# Side chains at a nanobody interface with a Lar family protein

The target is a Lar family restriction alleviation protein from an unclassified Butyrivibrio.

Target sequence: MNVTRIEDDRLKPCPFCGEKPWLAQSYAKYGFCSSLDELPEGAEARENRGTEEDPSILWEMKTYRVKCGTSKCFGNHSQYYYLSIDEALKYWNNRV

Starting nanobody, numbered sequentially along the chain: EVQLQASGGGFVQPGGSLRLSCAASGSTSSIYAIGWFRQAPGKEREFVSAIRWRGKPQSYYADSVKGRFTISRDNSKNTVYLQMNSLRAEDTATYYCAPLYDSKYLSGVVYWGQGTQVTVSS

Structure prediction before any mutation:
């Protein structure tokens, strides 16, 4: 999966190792729709996995999570992805 | 919200078989399908197979696995299985299962389990 690194000065340092974190943008939410008219806002259509007569169009959506600067840090063990930068930032910065 | 956890990976020789399990916990009412995806180091995550969770159990396969992999479900156990036969070195990857949503259901948080490693090596 291609991960896009985003720097954001609003991110507080990692509470475990003190390193500067970064935002990882990737595609980690998936679904099906029956036509392109039903594609959710912000989603990107992929292949139709159904038939022409009964479509099941795979789509994916950008997601965000915060990564610590050190790959082995406990701060990198989150398995949650957020649908906006603001949500990812909010949950990261509210960690005490 | 639903959480899915893949298991059953391992080491196997080319031509061998493995069966992966995907256990669902939480609510499954919003899920259109459950899908298998895989990712090898340095590659993009790719679609492998999916099965509809509601209604008739329509199955879908990537061309690279058709005829070798079979997806099934056991809704009484909230579990999906991927039977992988005739395994090849190029099938080596971390395998994940994930919910595939109806376009009308959107959540602000997505959970991905750790996945299960499948290694096909002689």
């Amino acid at each position: 999966m291609n991960v896009t690194r985003i720097e954001d000065d609003r991110l507080k340092p990692c509470p475990f190792c003190g390193e500067k974190p970064w935002l990882a943008q990737s595609y980690a939410k998936y679904g099906f729709c029956s036509s392109l008219d039903e594609l959710p806002e912000g989603a990107e259509a992929r292949e139709n996995r159904g038939t022409e007569e009964d479509p099941s169009i795979l789509w994916e959506m950008k997601t965000y999570r915060v990564k610590c600067g050190t790959s082995k840090c406990f701060g990198n063990h989150s398995q949650y992805y957020y649908l906006s930068i603001d949500e990812a930032l909010k949950y990261w910065n509210n960690r005490v | 919200e639903v959480q899915l956890q893949a298991s059953g990976g391992g080491f196997v020789q080319p031509g061998g078989s493995l069966r992966l399990s995907c256990a669902a916990s939480g609510s499954t009412s919003s899920i259109y399908a459950i899908g298998w995806f895989r990712q090898a180091p340095g590659k993009e995550r790719e679609f492998v197979s999916a099965i509809r969770w509601r209604g008739k159990p329509q199955s879908y396969y990537a061309d690279s696995v058709k005829g070798r992999f079979t997806i099934s479900r056991d809704n009484s156990k909230n579990t999906v299985y991927l039977q992988m036969n005739s395994l090849r070195a190029e099938d080596t990857a971390t395998y994940y299962c994930a919910p595939l949503y109806d376009s009308k259901y959107l959540s602000g948080v997505v959970y991905w389990g750790q996945g299960t490693q499948v290694t096909v090596s002689s």

All structures and outcomes here are computed predictions, and none has been confirmed by experiment.

## Around the target's Tyr30 and Phe32

The first trial puts tyrosine in place of the binder's Ala50, in CDR2, and the model finds the variant less likely to bind than the starting design. Alanine rests its methyl group against the target's Phe32. The tyrosine variant cannot be placed reliably, so its contacts are unknown, but a large ring plausibly crowds a space that suits a methyl. The starting design remains the incumbent, the best design so far and the basis of the next mutation.

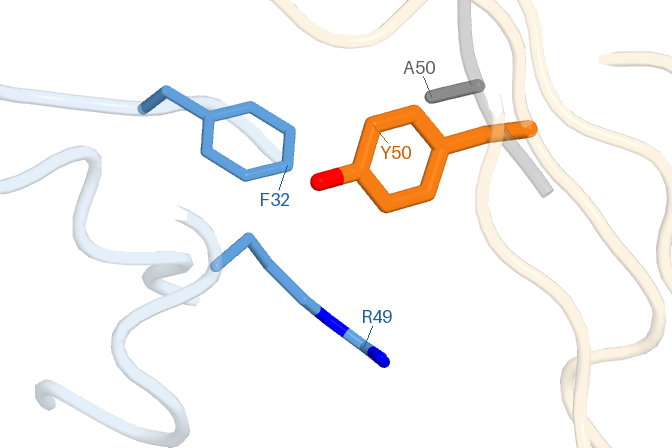
Tyrosine (orange) in place of the binder's Ala50 (gray), with the target's Phe32 and Arg49 in blue. Throughout, dashed lines are the polar contacts of just the one model drawn; some don't hold up in repeat predictions, and the text doesn't count them.

With asparagine in place of Tyr101, in CDR3, the nanobody is far less likely to bind, by the model. Tyr101 lies against the target's Lys29, while its backbone hydrogen-bonds to the backbones of target Tyr30 and Phe32. No dependable arrangement emerges for the variant. Asparagine has the same backbone groups, which suggests that the ring is needed to hold them against the target strand. Tyrosine stays.

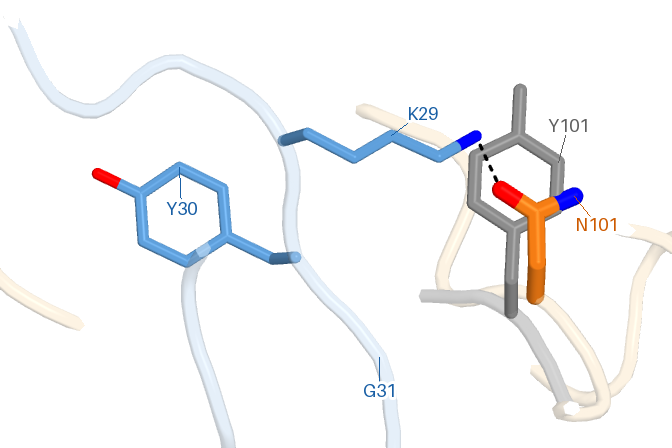
Asparagine in place of the binder's Tyr101, with the target's Lys29, Tyr30 and Gly31.

Next door, methionine in place of Leu100 makes binding more likely in the model, and this design becomes the incumbent. Both side chains cover the target's Tyr30, Gly31 and Phe32, but methionine is unbranched and may mould itself better to that surface. Elsewhere, binder Phe47 now reaches target Phe32, binder Tyr101 meets target Trp59, and the backbone of binder Trp112 adds a hydrogen bond to target Gln79. A backbone bond between binder Lys43 and target Met1 is lost.

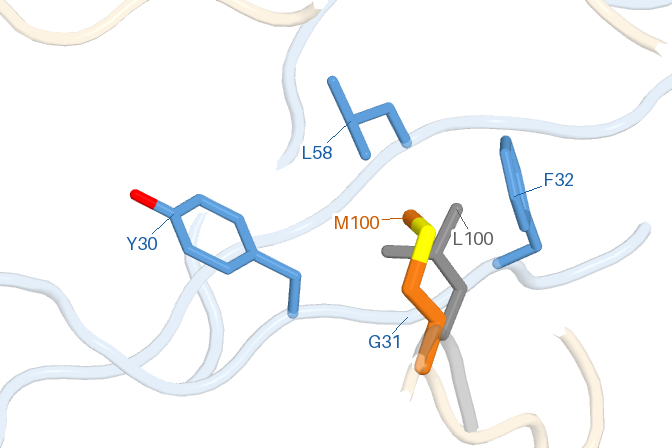
Methionine in place of the binder's Leu100, with the target's Tyr30, Gly31, Phe32 and Leu58.

## The target's loop from Gln79 to Leu83, and the CDR1 contact

Asparagine in place of Gly108, in CDR3, leaves the modelled chance of binding about where it was. In the incumbent, this glycine only grazes the target's Tyr81, Tyr82 and Leu83. Asparagine forms a backbone hydrogen bond with Leu83, a link that makes no use of its side chain and brings no clear advantage. The mutation is not carried forward.

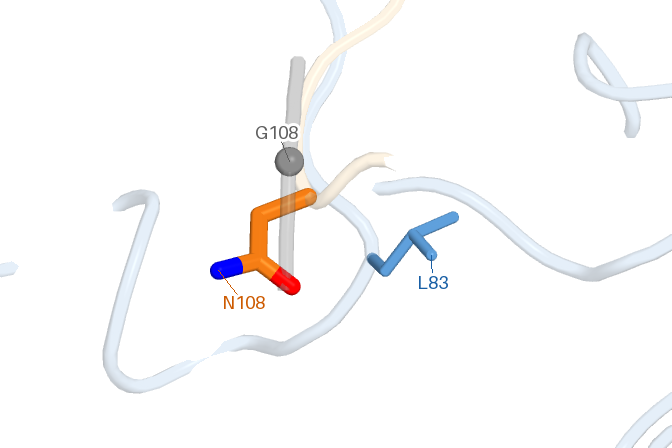
Asparagine in place of the binder's Gly108, with the target's Leu83.

In CDR1, isoleucine in place of Tyr32 gives a design that the model rates about as likely to bind as the incumbent. Either residue leans on the target's Phe32, so a nonpolar surface seems sufficient here, aromatic or not. A new hydrogen bond from binder Arg52 to target Ser56 makes no evident difference, and Tyr32 is retained.

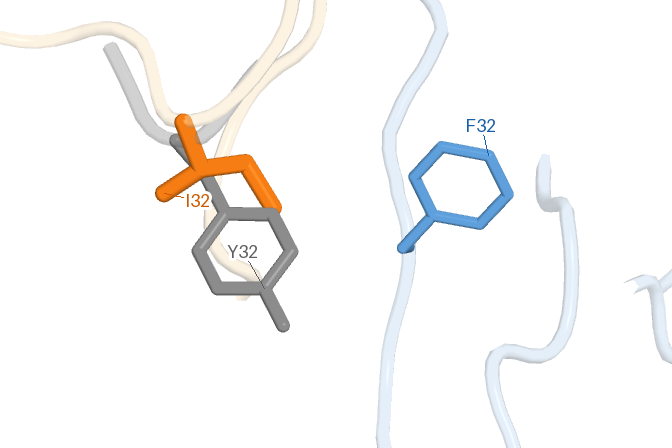
Isoleucine in place of the binder's Tyr32, with the target's Phe32.

Tryptophan in place of Tyr111, at the end of CDR3, makes predicted binding neither more nor less likely. Tyrosine sits against the target's Gln79 and Tyr80 and also hydrogen-bonds to Gln79. Tryptophan keeps both packing contacts without that bond. Either the bond contributes little or the broader ring makes up for it. The incumbent stands.

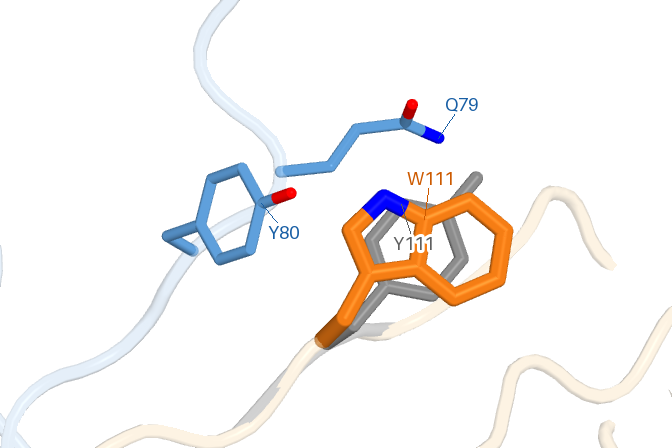
Tryptophan in place of the binder's Tyr111, with the target's Gln79 and Tyr80.

## Along CDR3 and at the edge of CDR2

When leucine stands in place of Pro99, at the start of CDR3, the model judges binding far less likely. Proline hardly reaches the target's Tyr30, and the variant has no trustworthy modelled position, so contacts do not explain the drop. Proline restricts backbone rotation, and it may set the path of the binder's Met100 and Tyr101 along the target strand. It is kept.

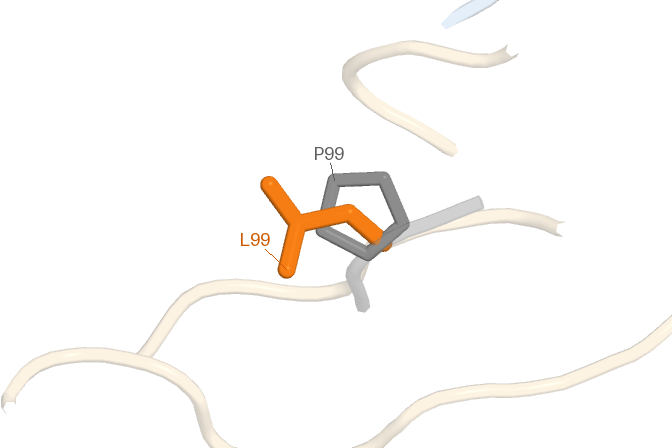
Leucine in place of the binder's Pro99, laid onto the earlier design's pose, with no target residue near enough to draw.

The next trial puts leucine in place of Gln58, in CDR2, and the predicted likelihood of binding is essentially unchanged. Both residues merely brush the target's Asp54. A hydrophobic side chain generally pays off when it is buried against nonpolar atoms, and a glancing approach to a carboxylate offers little of that. The incumbent keeps glutamine.

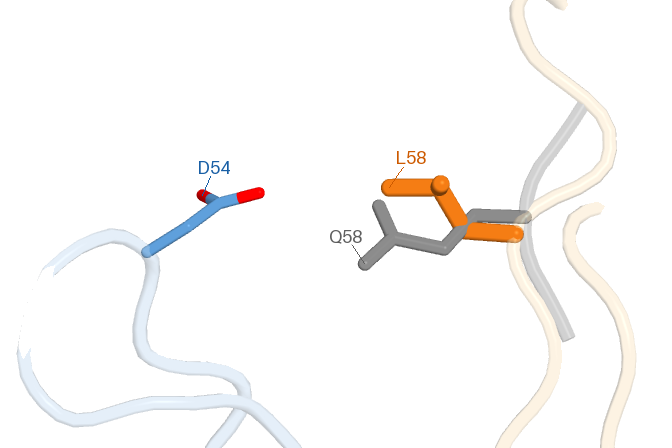
Leucine in place of the binder's Gln58, with the target's Asp54.

Leucine in place of Val110, in CDR3, is less likely to bind, by the model. Valine touches the target's Lys29 and pairs its backbone with that of target Tyr81. Leucine preserves both interactions and adds packing against Tyr81, while binder Gln3 loses a hydrogen bond to target Tyr80. The longer side chain may strain the fit of this segment, so more contact need not mean a better design. Valine stays.

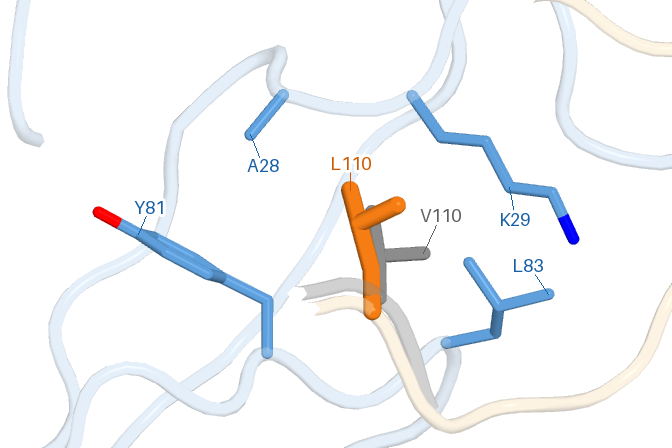
Leucine in place of the binder's Val110, with the target's Ala28, Lys29, Tyr81 and Leu83.

With glycine in place of Asp102, also in CDR3, the model finds the nanobody more likely to bind, and the mutation joins Met100 in the incumbent. Aspartate skims the target's Phe32, and glycine only skims Phe32, Pro40 and Trp59, so direct contacts give no clear reason. Removing a charge beside nonpolar residues may help, as may a freer backbone. The bond from binder Gln3 to target Tyr80 disappears here too, which cautions against blaming its loss for the previous outcome.

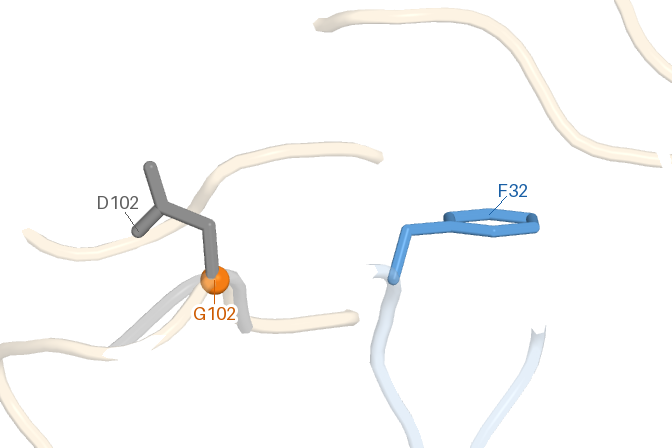
Glycine in place of the binder's Asp102, with the target's Phe32.

Methionine in place of Pro99 leaves the design far less likely to bind than this new incumbent, according to the model. Proline again has only marginal contact with target Tyr30, and the variant's placement is again uncertain. Branched leucine and flexible methionine fare alike, which points toward a need for proline's compact ring and constrained backbone. Pro99 remains.

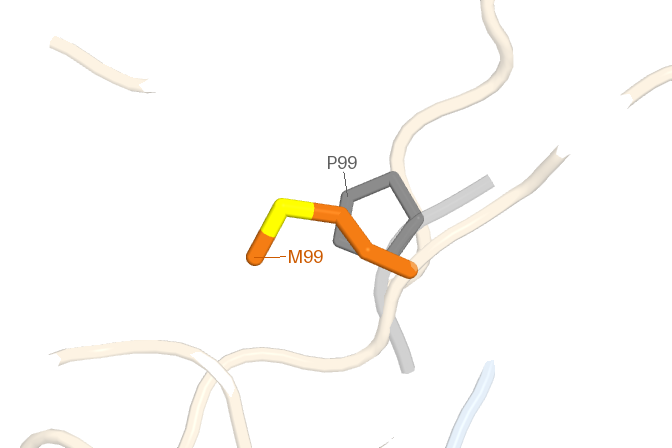
Methionine in place of the binder's Pro99, overlaid on the earlier design's pose, with no target residue close enough to show.

## Where late CDR3 meets the target's tyrosine-rich loop

Tyrosine in place of Gly108 lowers the modelled likelihood of binding. In the current incumbent, glycine makes a backbone hydrogen bond with the target's Leu83, and tyrosine makes the same one, so the contacts leave the decline unexplained. The ring gains no packing partner, and its bulk may be awkward in this part of the loop. The mutation is dropped.

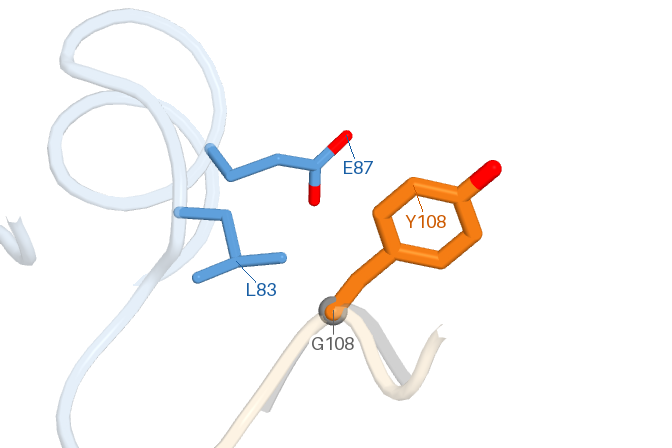
Tyrosine in place of the binder's Gly108, with the target's Leu83 and Glu87.

A design with glutamate in place of Gly108 is about as likely to bind as the incumbent, by the model. The backbone bond to target Leu83 persists, and the new carboxylate sits near the like charge of target Glu87 with no apparent net cost. Taken with asparagine, this suggests that the position tolerates medium-sized polar residues without profiting from them. Glycine stays.

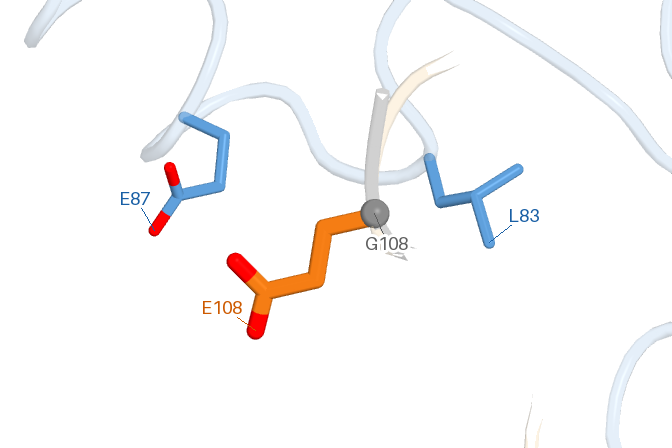
Glutamate in place of the binder's Gly108, with the target's Leu83 and Glu87.

Proline in place of Val109 yields a nanobody that the model considers more likely to bind, and it becomes the incumbent. Like valine, proline nestles against the target's Tyr80 and Tyr82. Its ring suits aromatic faces and may also steady the loop. Nearby, the hydrogen bond to target Lys29 passes from the backbone of binder Ser107 to that of Leu106. Binder Gly108 gives up its bond with target Leu83, while binder Gln3 regains its bond to target Tyr80.

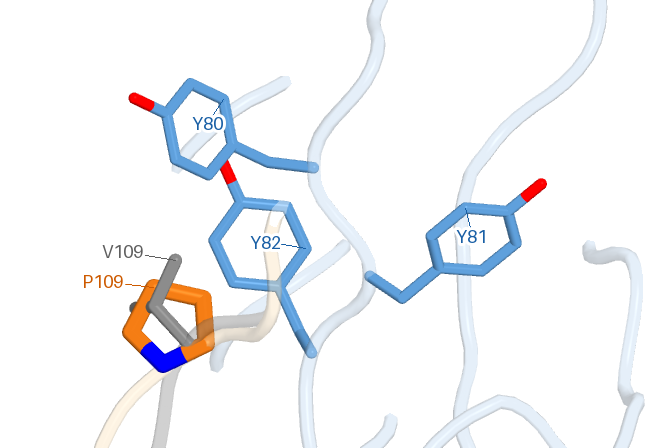
Proline in place of the binder's Val109, with the target's Tyr80, Tyr81 and Tyr82.

With serine in place of the new Pro109, predicted binding becomes less likely. Serine still touches the target's Tyr82 but no longer packs against Tyr80. Valine and proline both span the two rings, so the position appears to need more nonpolar surface than serine supplies. Proline is retained.

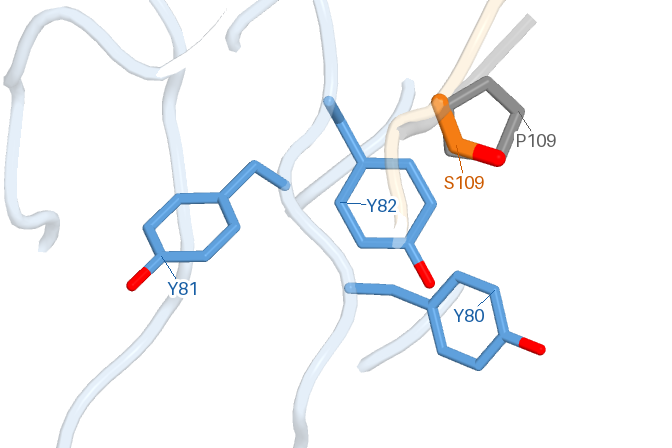
Serine in place of the binder's Pro109, with the target's Tyr80, Tyr81 and Tyr82.

Asparagine in place of Tyr111 makes the design far less likely to bind in the model, and the incumbent holds. Asparagine stays against target Tyr80 but loses both the packing and the hydrogen bond with Gln79. Binder Gln3 also loses its bond to target Tyr80, and binder Leu106 leaves target Trp59, although binder Ser103 picks up contact with target Glu38. Since tryptophan is tolerated without the Gln79 bond, the missing aromatic surface is the likelier cause.

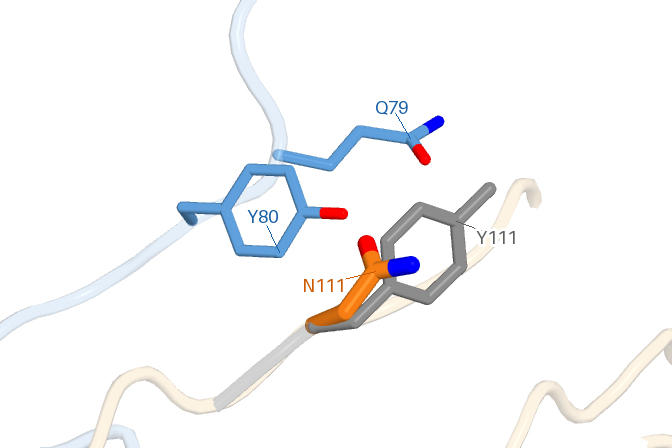
Asparagine in place of the binder's Tyr111, with the target's Gln79 and Tyr80.

## The whole interface

The best design carries methionine in place of Leu100, glycine in place of Asp102 and proline in place of Val109. By the model, it is far more likely to bind than the starting nanobody, though confidence in its predicted interface is only moderate.

Final sequence: EVQLQASGGGFVQPGGSLRLSCAASGSTSSIYAIGWFRQAPGKEREFVSAIRWRGKPQSYYADSVKGRFTISRDNSKNTVYLQMNSLRAEDTATYYCAPMYGSKYLSGPVYWGQGTQVTVSS

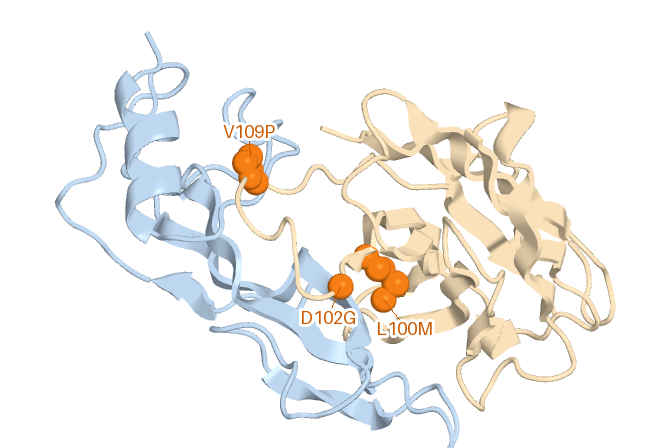
The final complex, with the target pale blue, the binder pale orange and the side chains that differ from the start as orange spheres.

The predictions favor a binder that pairs its backbone with two target segments, the strand from Tyr27 to Phe32 and the loop from Gln79 to Leu83, while covering their aromatic side chains. Binder Tyr101 pairs with the strand, and Val110 and Trp112 pair with the loop. The binder's Phe37, Phe47, Tyr60 and Trp112 add packing around target Tyr30 and Phe32, although no trial tests them.

On the binder's side facing the strand, the model prefers flexible, nonpolar methionine at 100, an aromatic ring at 101, glycine at 102 and a small residue at 50, with proline at 99 probably shaping CDR3. Facing the target's loop, it prefers proline at 109, compact valine at 110 and a large aromatic residue at 111. Binder positions 32 and 58 accept the mutations tried, and 108 accepts asparagine or glutamate.

The predictions argue against replacing the binder's Pro99, putting tyrosine at 50 or 108, lengthening the side chain at 110, and trading the rings at 101, 109 or 111 for small polar groups.